The target is a toxin-antitoxin system antitoxin component, a ribbon-helix-helix domain protein from Prevotellaceae.

Target sequence, possibly one domain of the protein: MFSQEEIDNYRAAVLAAMLAKEDADGRKVMDEKEAKMVLRGFTDDELSDGMPFNTPEEMADMLLSD

Starting nanobody binder, numbered sequentially along the chain: QWQLVESGGGLVQAGGSLRLSCTASGFTFSRYVSGWYRQTAGNEREWVAFINRRDDTEYADSVKGRFTISRDNAKNTVYLQMNSLKPEDTAVYYCATLPLRGGSIHSWGQGTPVTVSS

All structures and binding effects here are computed predictions, not laboratory measurements.

## Position 50

The binder's F50, in CDR2, rests against K33, E34 and M37 on a target helix. What does F50→K do?

The calculation disfavors it, and the starting design remains the incumbent, the best so far. The variant has no reliable bound structure. Lysine probably covers the helix less well than a flat ring, and it brings positive charge near the target's K33.

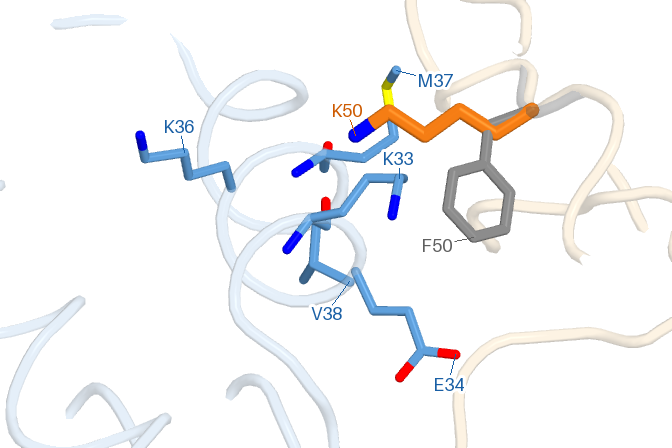
F50→K is laid onto the earlier pose near target K33, E34 and M37, with the old side chain gray, the new one orange and target residues blue. These views use one predicted model apiece and draw its polar contacts as dashes; the text goes by what most predictions agree on, which may be fewer bonds.

## Position 33

In CDR1, the binder's V33 sits against the target's hydrophobic M37 and V38. How does V33→W fare?

It is predicted to bind more weakly and is dropped. Its placement is uncertain, but tryptophan may be too bulky for the space valine occupies.

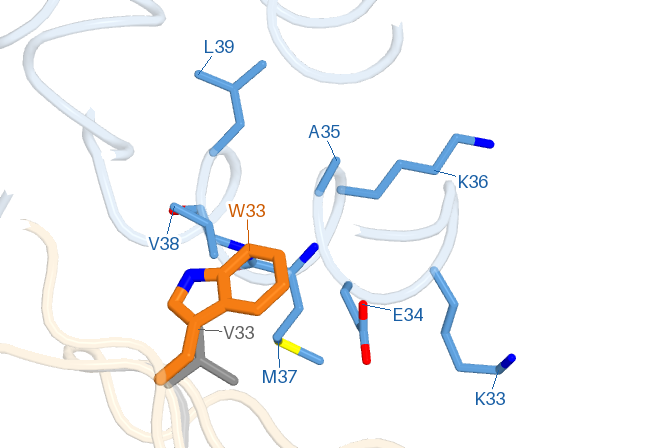
V33→W is laid onto the earlier pose beside target E34, M37 and V38.

## Positions 54 and 101

The binder's R54, in CDR2, touches target G41, while R101 in CDR3 forms a salt bridge with target D66. What follows from R54→T/R101→T?

The result is a predicted loss, so both arginines stay. No dependable pose emerges. Threonine has neither the reach nor the charge of arginine, which could matter at either site.

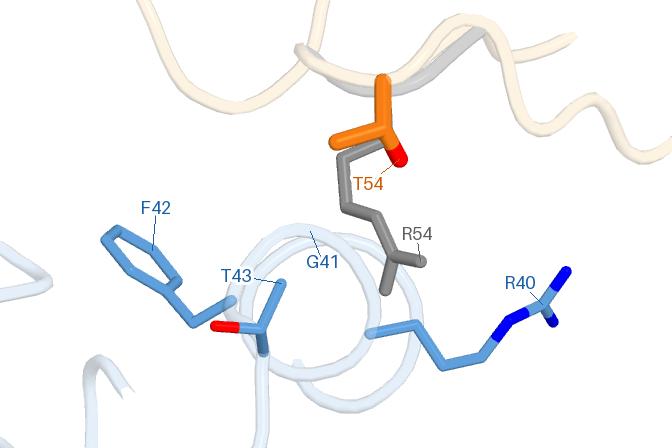
R54→T is shown with target R40, G41, F42 and T43.

## Position 54

R54→Y puts a ring where the binder's arginine meets target G41, at the end of a helix. Does the calculation prefer the ring or the arginine?

Tyrosine is disfavored, and the incumbent stands. The new contacts cannot be read reliably, though a flexible, charged side chain may suit this spot better than a rigid ring.

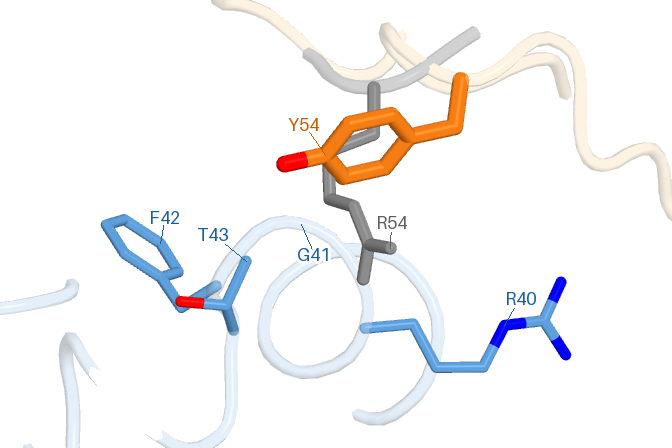
R54→Y appears beside target residues R40 to T43.

## Positions 53 and 56

In CDR2, the binder's R53 hydrogen-bonds to the backbone of target G41, lies against G41 and F42, and forms a salt bridge with E46. The binder's D56 contacts target R40 and pairs with its charge. What is the effect of R53→V/D56→E?

Weaker binding is predicted, with no clear pose, and the pair is set aside. Valine cannot supply arginine's polar interactions, and glutamate may hold its charge too far out. Either could be responsible.

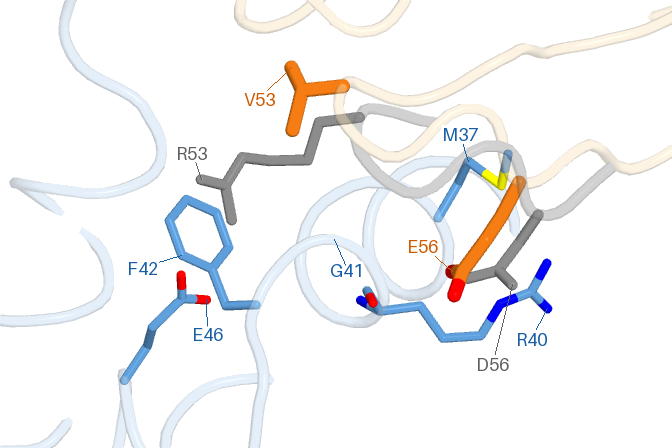
R53→V/D56→E is shown with target R40, G41, F42 and E46.

## Position 32

The binder's Y32, in CDR1, only grazes target D66. Does Y32→H make a difference?

It brings a predicted gain and becomes the incumbent. H32 has no persistent target contact here. Meanwhile, the binder's I105 loses contact with target V29 and M30, and its H106 loses a hydrogen bond to target E34. These contact changes do not explain the gain.

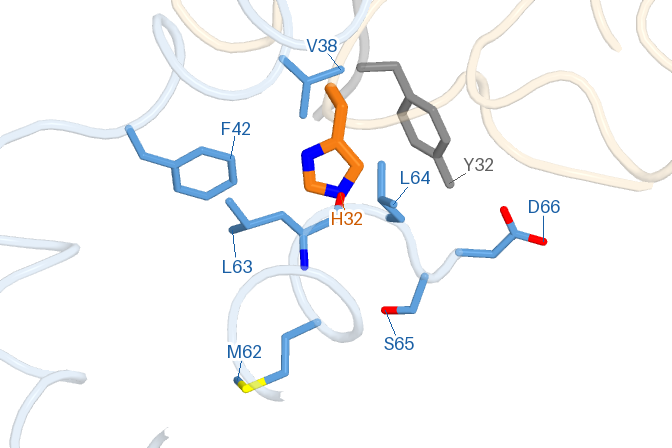
Y32→H is shown with target V38, F42, L64 and D66.

## Positions 52 and 53

The binder's N52, in CDR2, nestles against target M37 and hydrogen-bonds to its backbone. Next to it, R53 engages target G41, F42 and E46. How does N52→I/R53→Q compare with the new incumbent?

It is strongly disfavored and cannot be placed with confidence. Isoleucine has no side-chain hydrogen-bond donor and glutamine has no charge, so two polar links may be lost together.

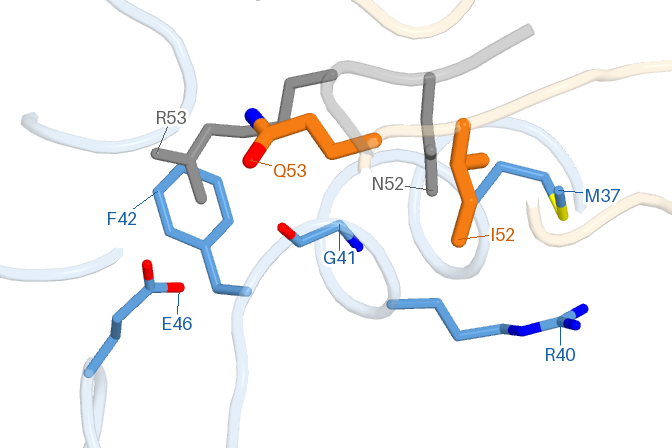
N52→I/R53→Q appears with target M37, G41, F42 and E46.

## Positions 50 and 57

Whereas the binder's F50 covers target K33, E34 and M37, its T57, also in CDR2, only brushes target M37 and R40. What happens with F50→N/T57→F?

There is a large predicted loss, and neither substitution is kept. The pose is unresolved. Removing the ring at 50 is a plausible cause, in line with F50→K, although the added bulk at 57 may contribute.

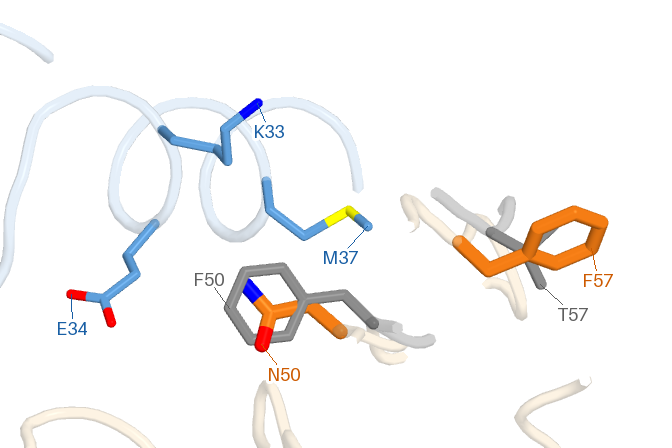
F50→N/T57→F is shown with target K33, E34 and M37.

## Valine at 52

N52→V changes only the binder residue that hydrogen-bonds to the backbone of target M37. How does a small hydrophobic side chain do there?

The variant is predicted to bind much more weakly, so N52 stays. No trustworthy structure is available, but valine's side chain cannot make that hydrogen bond, which suggests that nonpolar contact is not enough.

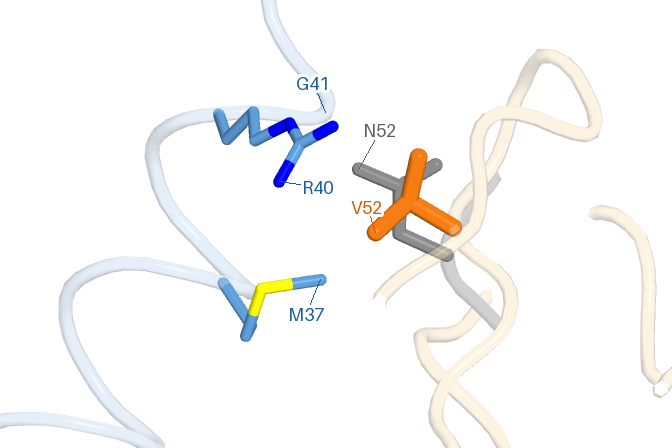
N52→V is shown beside target M37, R40 and G41.

## Methionine at 52

N52→M gives the binder a longer, flexible side chain at the same contact with target M37. What does the calculation make of it?

It strongly disfavors methionine too, and leaves the pose uncertain. With both branched and flexible replacements rejected, the likely requirement is asparagine's compact, hydrogen-bonding amide.

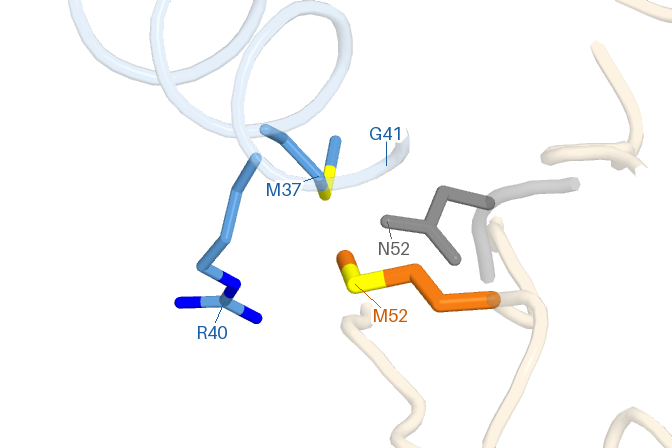
N52→M appears beside target M37, R40 and G41.

## Positions 56 and 100

The binder's D56 forms a salt bridge with target R40, and its L100, in CDR3, lightly touches target V29. Where does D56→F/L100→Y lead?

It leads to a large predicted loss, with no settled pose, and is discarded. Losing the charge opposite target R40 is a reasonable explanation, but the tyrosine's effect cannot be separated from it.

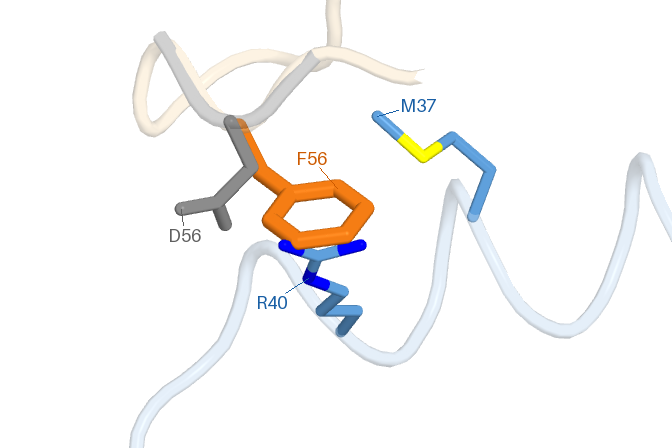
D56→F is laid onto the earlier pose near target M37 and R40.

## Position 54 alongside H32

In the incumbent carrying H32, the binder's R54 lies against target T43 as well as G41. How does R54→Y fare in this setting?

Much weaker binding is predicted, again without a reliable pose, and arginine is retained. Tyrosine is now disfavored in two backgrounds, which supports the idea of a poor local fit.

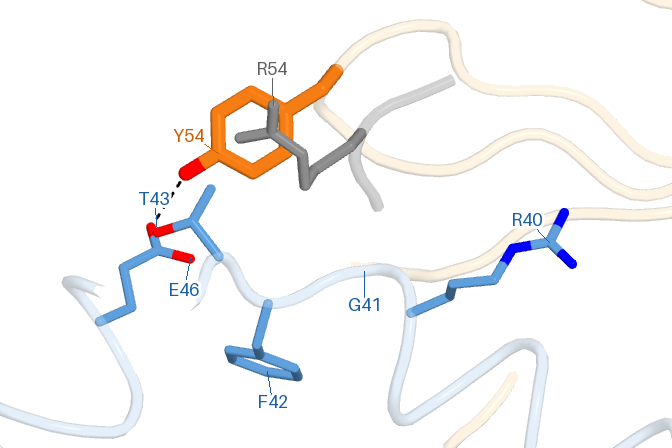
R54→Y is shown with target G41, F42, T43 and E46.

## Asparagine at 33

V33→N places a polar side chain of similar size where the binder's valine meets target M37 and V38. What is the result?

The substitution is strongly disfavored and is not kept. The binder's N33 still touches target V38 but no longer M37. Together with the tryptophan result, this suggests that the site needs a side chain that is both small and hydrophobic.

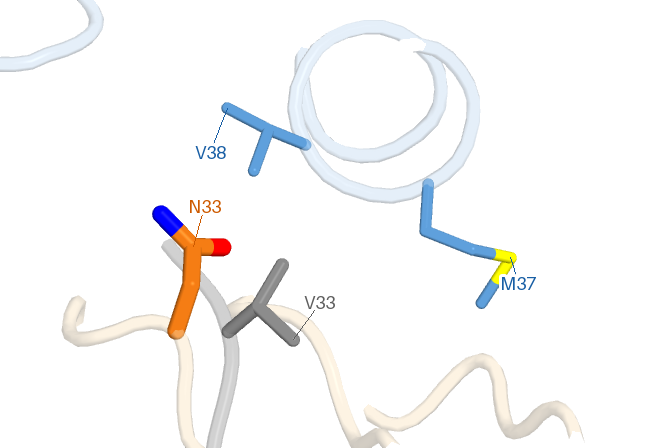
V33→N appears with target M37 and V38.

## Tyrosine at 53, glutamate at 56

The binder's R53 reaches target G41, F42 and E46, and its D56 pairs with target R40. What does R53→Y/D56→E do?

It gives a large predicted loss and an undetermined pose, leaving the incumbent in place. Tyrosine, like valine, cannot form the salt bridge to target E46. Both variants also carry D56→E, however, so the loss cannot be assigned to position 53 alone.

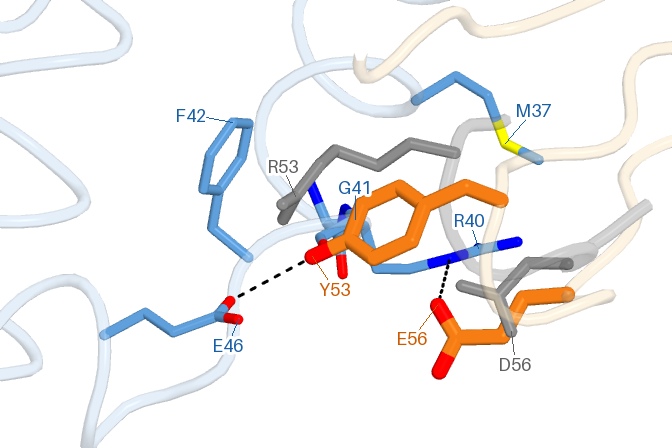
R53→Y/D56→E is shown with target R40, G41, F42 and E46.

## Glutamate at 52, lysine at 53

N52→E/R53→K puts an acid at the binder's contact with target M37 and a different base at its contact with target G41, F42 and E46. How does this pair compare?

It is predicted to bind far more weakly and is dropped, with no dependable contacts to inspect. Charged glutamate cannot donate a side-chain hydrogen bond, which may link it to the other losses at 52. Lysine may also fail to reproduce arginine's geometry.

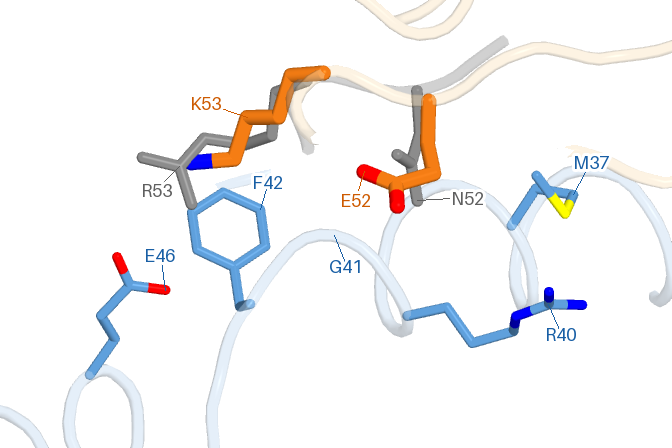
N52→E/R53→K appears with target M37, G41, F42 and E46.

## Positions 99 and 102

In the incumbent's CDR3, P99 makes only glancing contact with target V29, M30 and L64, and G102 skims target D23. What comes of P99→A/G102→R?

The calculation favors it, and both substitutions join H32 in the incumbent. The binder's A99 just grazes target L64, and R102 finds no lasting partner. The new contacts lie elsewhere: binder R31 settles against target D66, while binder L100 meets target K21 and forms a backbone-to-backbone hydrogen bond with target L64. Replacing proline and glycine changes the shapes a loop can take, so the pair may reposition CDR3.

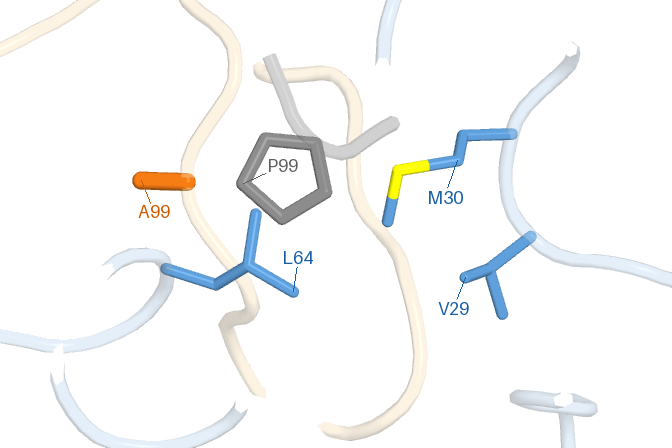
P99→A is shown with target V29, M30 and L64.

## Positions 29 and 99

The binder's F29, in CDR1, has no persistent target contact, and its A99 only brushes target L64. What is the effect of F29→I/A99→I?

The variant is predicted to bind more tightly and becomes the incumbent. The binder's I29 likewise has no stable target partner, but I99 now rests against target D66. Binder H32 gains a hydrogen bond to that aspartate, while binder R31 stops packing against it. The larger side chain at 99 may help arrange the surface around D66, though an indirect effect from position 29 is also possible.

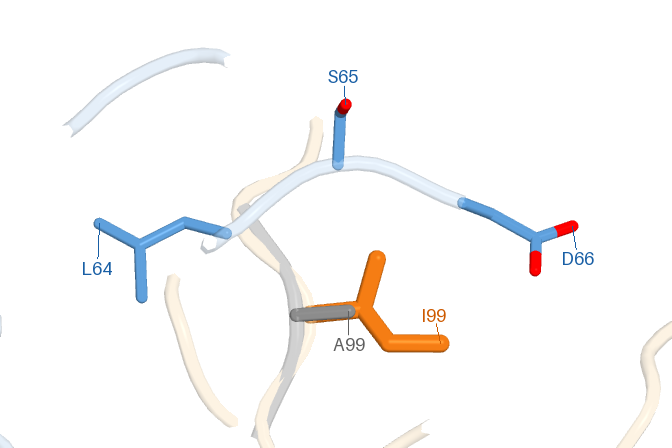
A99→I appears with target L64, S65 and D66.

## What the predictions favor

The best design overall carries F29→I/Y32→H/P99→I/G102→R and shows a large predicted gain over the start, with a confidently modelled interface.

Its sequence: QWQLVESGGGLVQAGGSLRLSCTASGFTISRHVSGWYRQTAGNEREWVAFINRRDDTEYADSVKGRFTISRDNAKNTVYLQMNSLKPEDTAVYYCATLILRRGSIHSWGQGTPVTVSS

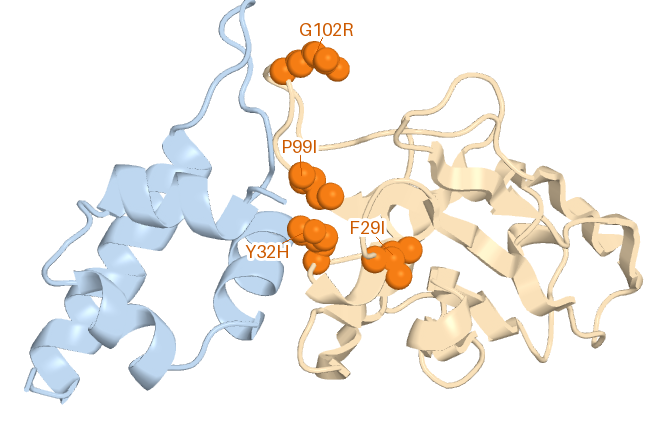
The whole final complex has the target in pale blue and the binder in pale orange, with side chains that differ from the start as orange spheres.

The predictions favor a binder that preserves its fit to the target's stretch from K33 to E46. Single substitutions give the clearest support for an aromatic ring at binder position 50, a small hydrophobic residue at 33, a hydrogen-bonding asparagine at 52, and arginine over tyrosine at 54. The binder's R53 and D56 complement the charges of target E46 and R40 and also seem worth keeping, though they are changed only in paired substitutions.

Other modelled contacts come from positions that are never varied. The binder's Y37 and H106 hydrogen-bond to target E34, and its E58 pairs with target R40. Binder W47, L98 and I105 cover target K33, E34 with V38, and V29 with M30, respectively. The I105 and H106 contacts lost with Y32→H are thus present again.

The predicted gains come from CDR1 and CDR3 positions that had little or no target contact when changed. In the best design, binder W2, H32 and I99 gather around target D66, while binder L100 bonds to the backbone of target L64. Histidine at 32 is favored by itself, whereas I29, I99 and R102 are supported only in combination. The predictions argue against bulk or polarity at binder position 33, removing the ring at 50 or the amide at 52, and giving up the charged side chains of CDR2.